# Antibody Fv mutations against a Puniceicoccus vermicola OmpA family protein

The Fv covers a mixed surface of an OmpA family protein from Puniceicoccus vermicola. VH lies across strand and loop residues and one side of a helix, while VL reaches the start of that helix and a neighbouring patch. All structures and binding effects described here are computed, and none is measured.

Target sequence: MPRDSAFNILEGEQIRNVFPTIYFDFDQSFVRPVDRSTLEQVADALRAAPDDYLLIEGYCDWKGTTEYNLALGDRRATSVKDYIISLGIDPSRVEILSKGDLEAAPDAGPEGRALDRKAELVIVR

Starting design: VH: QVQLVQSGAEVKKPGSSVKVSCKASGGTFKNLNISWVRQAPGQGLEWMGRIITLIRFMNYAQKFQGRVTITADESTSTAYMELSSLRSEDTAVYYCASTGGEFGKRSLIFTIWGQGTMVTVSS VL: DIQMTQSPSSLSASVGDRVTITCRASQGIINSLAWYQQKPGKAPKLLIYDASNLETGVPSRFSGSGSGTDFTFTISSLQPEDIATYYCQQGSSIPPTFGGGTKVEIK

Numbering runs sequentially along each chain, not by an antibody scheme. Binder residues are marked VH or VL, and unmarked residues belong to the target. Each mutant is built on and compared with the working design, the best so far.

## VH I52T, VH I55S and VL Q27K

This mutant underperforms badly in silico and has no reliable pose. In the starting design, VH Ile52 and Ile55 of CDR-H2 cover Ile15, Val18, Phe19 and Arg125, while VL Gln27 rests on Val34. Small hydroxyl side chains probably cover this largely apolar patch poorly, though the lysine may also contribute.

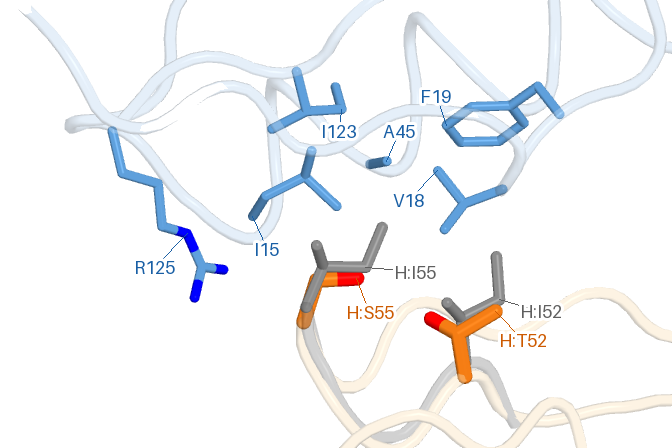
VH I55S and I52T overlaid on the earlier pose near Ile15, Val18 and Phe19, with old side chains gray, new ones orange and target residues blue. Throughout, dashed lines are the polar contacts of just the one model drawn; the discussion ignores those that don't recur across predictions.

## VL G28F and VL I94A

The modelled interface deteriorates. VL Ile94 in CDR-L3 packs against Pro20 and Gln41, and its backbone hydrogen-bonds to Ser37; alanine only grazes Ser37 and Gln41. The hydrogen bond from VL Ser93 to Val34 also disappears. VL Phe28 merely brushes Arg32, as glycine does, so lost bulk at VL 94 is the likelier cause.

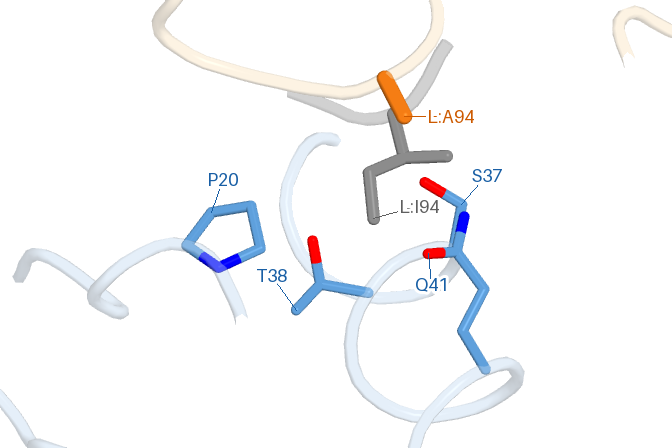
VL I94A with Pro20, Ser37, Thr38 and Gln41.

## VH F57M, VL N31I and VL S92F

These mutations are predicted to destabilize the complex severely, leaving no trustworthy pose. They replace the VH Phe57 ring on helix residues Gln41, Asp44 and Ala45, alter the VL Asn31 contact with Leu115, and add bulk near Pro20. Their effects cannot be separated.

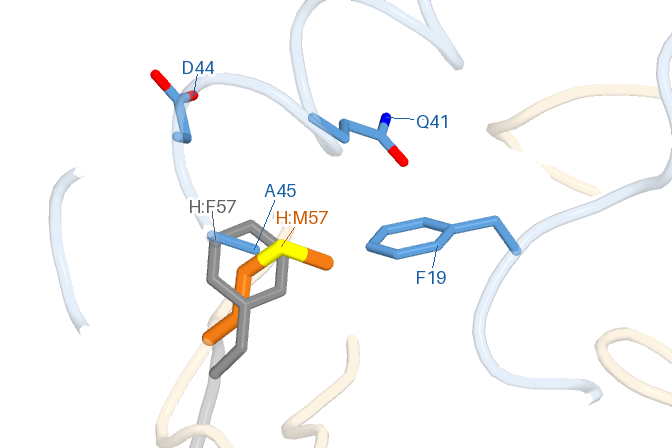
VH F57M with Phe19, Gln41, Asp44 and Ala45.

## VH F57K, VL Q27V and VL S92L

The mutant falls far behind in silico, and its placement is uncertain. A flexible, charged lysine may substitute poorly for VH Phe57 on the helix, even with Asp44 nearby. The VL changes beside Val34 and Pro20 could also be responsible.

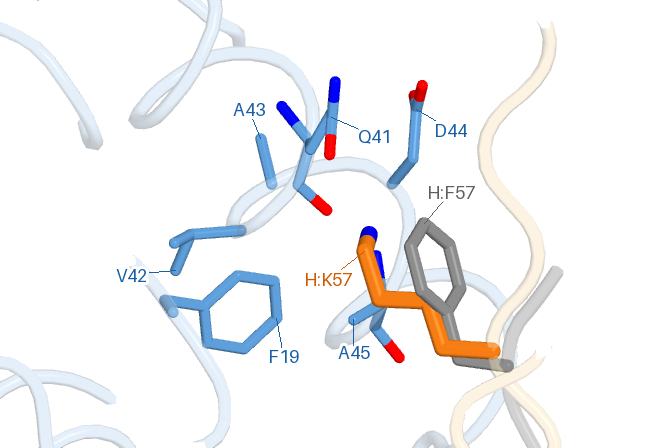
VH F57K overlaid on the earlier pose near Gln41, Asp44 and Ala45.

## VH I55L, VL I30V and VL S92L

The modelled interface improves, and this mutant becomes the working design. VH Leu55 keeps Ile15 and Phe19 but trades Arg125 for apolar Ile123. VL Leu92 packs against Tyr23, whereas serine only skims Pro20. VL Val30 retains Tyr23 and Leu115 without Ala114. The new hydrophobic contacts plausibly outweigh the loss of the VL Ser93 hydrogen bond to Val34.

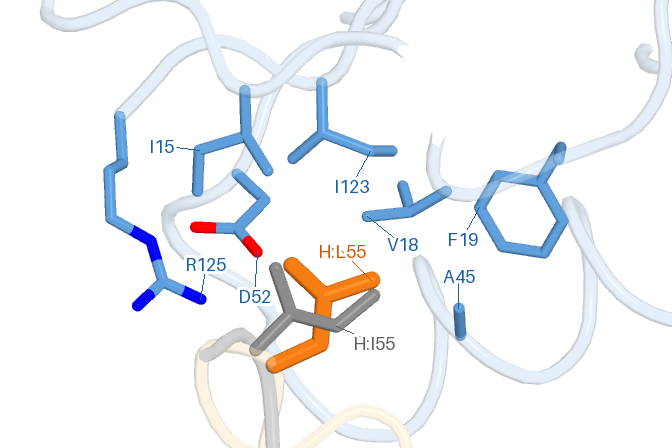
VH I55L with Ile15, Phe19, Ile123 and Arg125.

## VH N59T, VH F103N and VL L92I

Predicted binding is essentially unchanged, so the working design stays. VH Thr59 preserves asparagine's hydrogen bond and packing with Gln41, and VL Ile92 still meets Tyr23. VH Phe103 in CDR-H3 is by now only grazing Asn17, so losing that contact probably costs little.

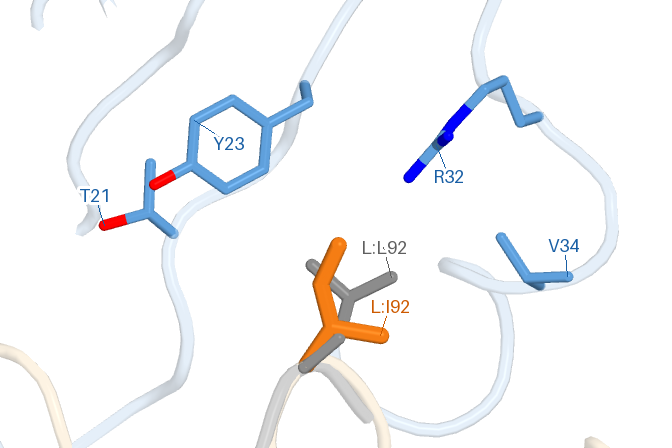
VL L92I with Thr21, Tyr23, Arg32 and Val34.

## VH F103V, VH G104Y and VL I94V

This combination underperforms in silico. VL Val94 keeps the Ser37 backbone bond and the Gln41 contact but no longer reaches Pro20, again suggesting that a shorter side chain underfills the site. Both VH positions also lose their faint contact with Asn17.

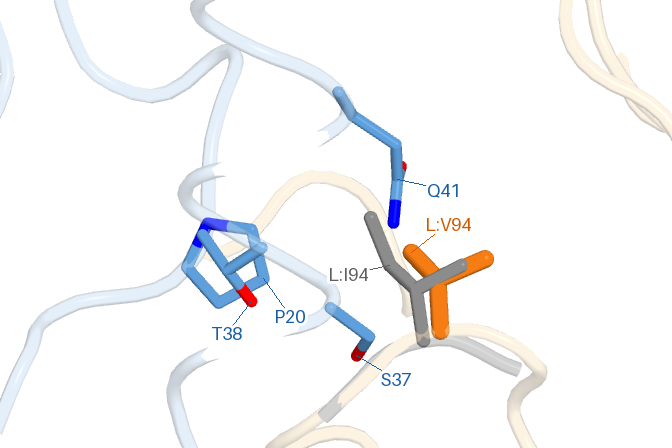
VL I94V with Pro20, Ser37, Thr38 and Gln41.

## VH N33Y and VL I94L

The modelled interface deteriorates sharply, with no dependable pose. VH Asn33 in CDR-H1 sits just at the edge of Asn17 and Val18, where tyrosine may fit badly. Leucine at VL 94 keeps isoleucine's size but shifts its branch, which could disturb packing against Pro20 and Gln41.

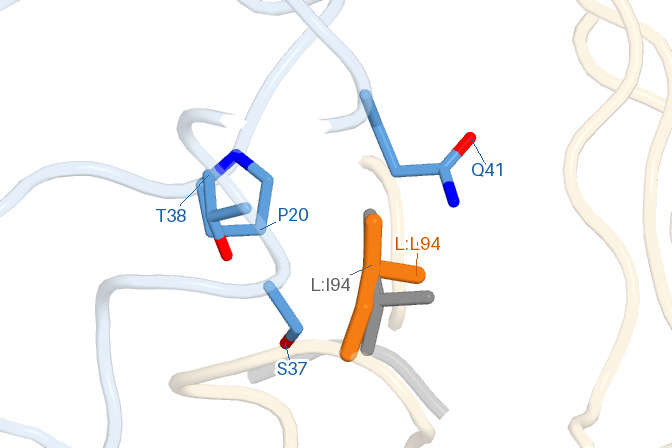
VL I94L with Pro20, Ser37, Thr38 and Gln41.

## VH F57V and VL Q27I

The pair performs about level with the working design in silico and is not kept. VH Val57 holds Gln41 and Ala45 but gives up Asp44, while VL Ile27 maintains the Val34 contact. VH Arg50 gains a hydrogen bond to Gln41 as the VH Leu54 backbone loses one to Arg125. An aromatic ring at VH 57 thus appears dispensable in this setting.

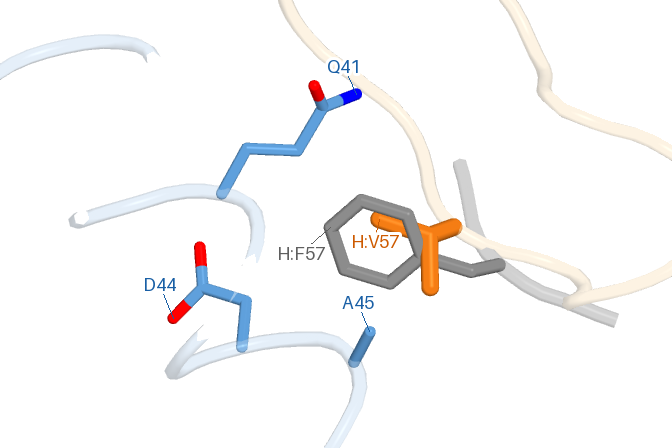
VH F57V with Gln41, Asp44 and Ala45.

## VH R50K and VL I94R

Strong destabilization of the complex is predicted, and no convincing pose emerges. VH Arg50 hydrogen-bonds to the Val18 backbone, which the shorter lysine may not reach. Arginine at VL 94 also brings charge to the packing site by Pro20. Either could explain the result.

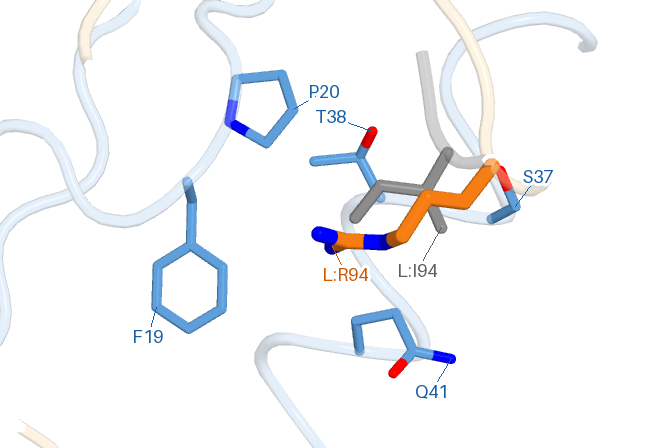
VL I94R with Pro20, Ser37, Thr38 and Gln41.

## VH I52Y and VH E102F

In silico, this mutant underperforms heavily and cannot be placed with confidence. Tyrosine may be too large for the space VH Ile52 fills against Val18 and Phe19. VH Glu102 hardly contacts Asn17, though replacing it could affect the CDR-H3 loop.

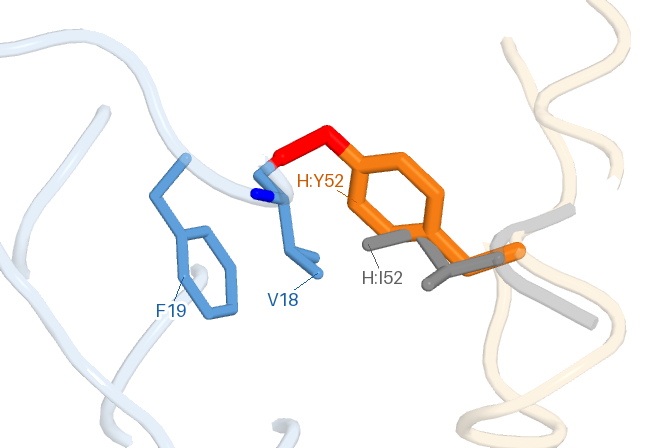
VH I52Y with Val18 and Phe19.

## VH N33Y, VH L55Q and VH S107H

The modelled interface deteriorates greatly, leaving the pose unresolved. Glutamine puts a polar amide where VH Leu55 meets Ile15, Phe19 and Ile123, while the other mutations add rings beside Val18. Since VH N33Y also appears in an earlier poor mutant, the glutamine cannot be singled out.

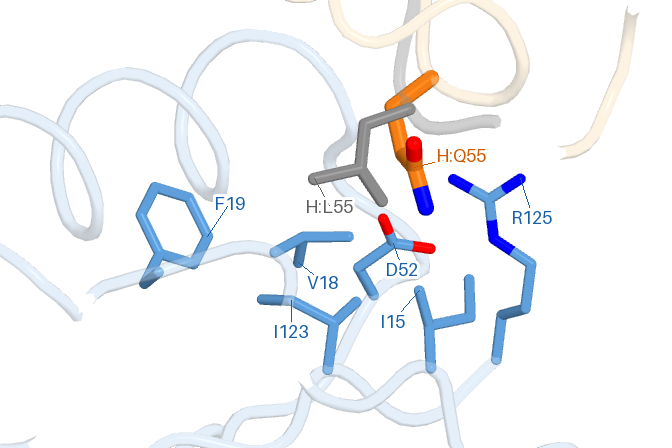
VH L55Q overlaid on the earlier pose near Ile15, Phe19 and Ile123.

## VH I52L, VH F57Y and VH E102L

The complex is predicted to be much less stable. VH Leu52 keeps Phe19 but loses Val18, hinting that isoleucine's shape matters. VH Tyr57 retains the helix contacts of phenylalanine, and VH Leu102 only brushes Arg16, Asn17 and Val18. These modest changes do not fully explain so large a drop.

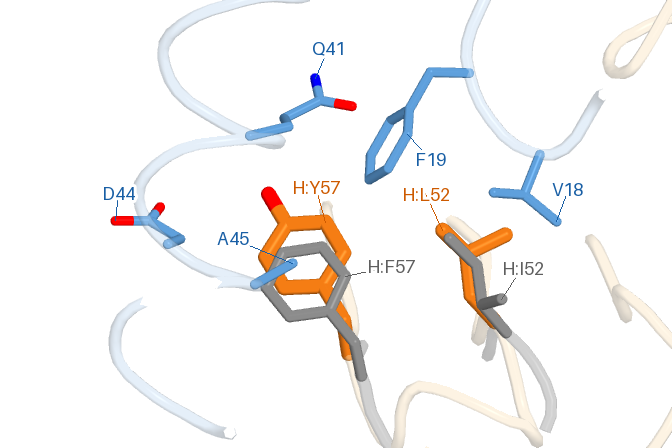
VH F57Y and I52L with Val18, Phe19, Gln41, Asp44 and Ala45.

## VH G104A and VL I94F

This mutant outperforms the working design in silico and replaces it. VL Phe94 keeps isoleucine's contacts and adds packing against Ser37 and Thr38, while the VL Ser93 hydrogen bond to Val34 returns. VH Ala104 skims Asn17 just as glycine does, so the ring's broader fit is the likelier source of the gain.

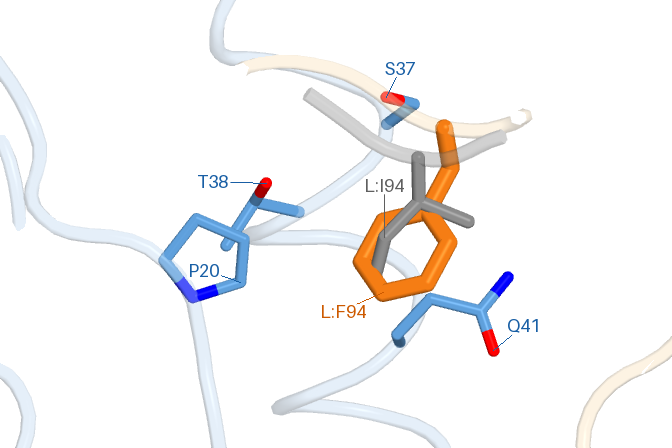
VL I94F with Pro20, Ser37, Thr38 and Gln41.

## VH L54R, VH N59T and VH R106N

These mutations are predicted to stabilize the complex and are carried forward. The contacts do not show why. VH Arg54 preserves the Ile15 packing and the backbone bond to Arg125, VH Thr59 still engages Gln41, and VH 106 has no persistent target contact before or after. Attraction between VH Arg54 and nearby Glu13 is only a possibility.

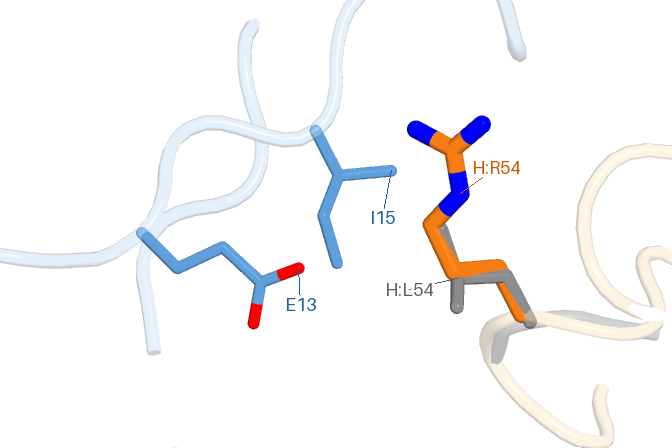
VH L54R with Glu13 and Ile15.

## VH N33F, VL G28E and VL V30N

The modelled interface deteriorates. VL Asn30 in CDR-L1 keeps Tyr23 and hydrogen-bonds to Arg32 but loses valine's contacts with Ala114 and Leu115. VL Glu28 stays peripheral. VH Phe33 now packs against Asn17 and Val18, yet VH Ile52 and Leu55 both lose Phe19, and VH Leu55 also loses Ile15. The new contacts apparently fail to repay the lost hydrophobic packing.

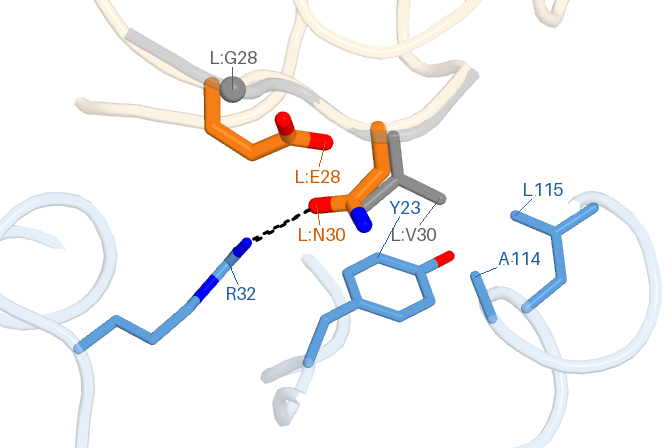
VL V30N and G28E with Tyr23, Arg32, Ala114 and Leu115.

## The resulting design

The best design carries VH L54R, I55L, N59T, G104A and R106N with VL I30V, S92L and I94F. It far outperforms the starting design in silico, and its interface is modelled with confidence.

Final design: VH: QVQLVQSGAEVKKPGSSVKVSCKASGGTFKNLNISWVRQAPGQGLEWMGRIITRLRFMTYAQKFQGRVTITADESTSTAYMELSSLRSEDTAVYYCASTGGEFAKNSLIFTIWGQGTMVTVSS VL: DIQMTQSPSSLSASVGDRVTITCRASQGIVNSLAWYQQKPGKAPKLLIYDASNLETGVPSRFSGSGSGTDFTFTISSLQPEDIATYYCQQGLSFPPTFGGGTKVEIK

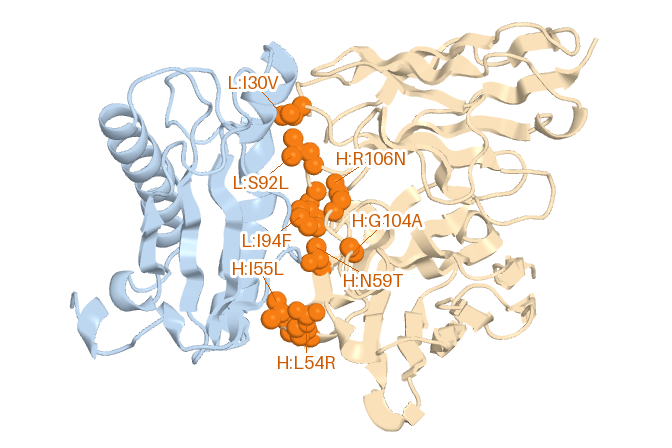
The final complex, with the target pale blue, the binder pale orange and the side chains that differ from the start as orange spheres.

## What this target wants from a binder

The predictions favor aliphatic side chains over Ile15, Val18, Phe19 and Ile123, with isoleucine at VH 52 and leucine at VH 55. VH Arg50 and the VH 54 backbone supply flanking hydrogen bonds. On the helix, VH 57 accepts phenylalanine or valine, and VH 59 can bond to Gln41 through asparagine or threonine.

In VL, they favor phenylalanine at 94 against Pro20, Ser37, Thr38 and Gln41, leucine or isoleucine at 92 against Tyr23, and a branched apolar residue at 30 against Ala114 and Leu115.

The predictions argue against replacing VH Ile52, putting polar residues at VH 55 or VL 30, shrinking or charging VL 94, and adding aromatic bulk at VH 33. Because every mutant combines several mutations, these preferences for individual positions remain inferences.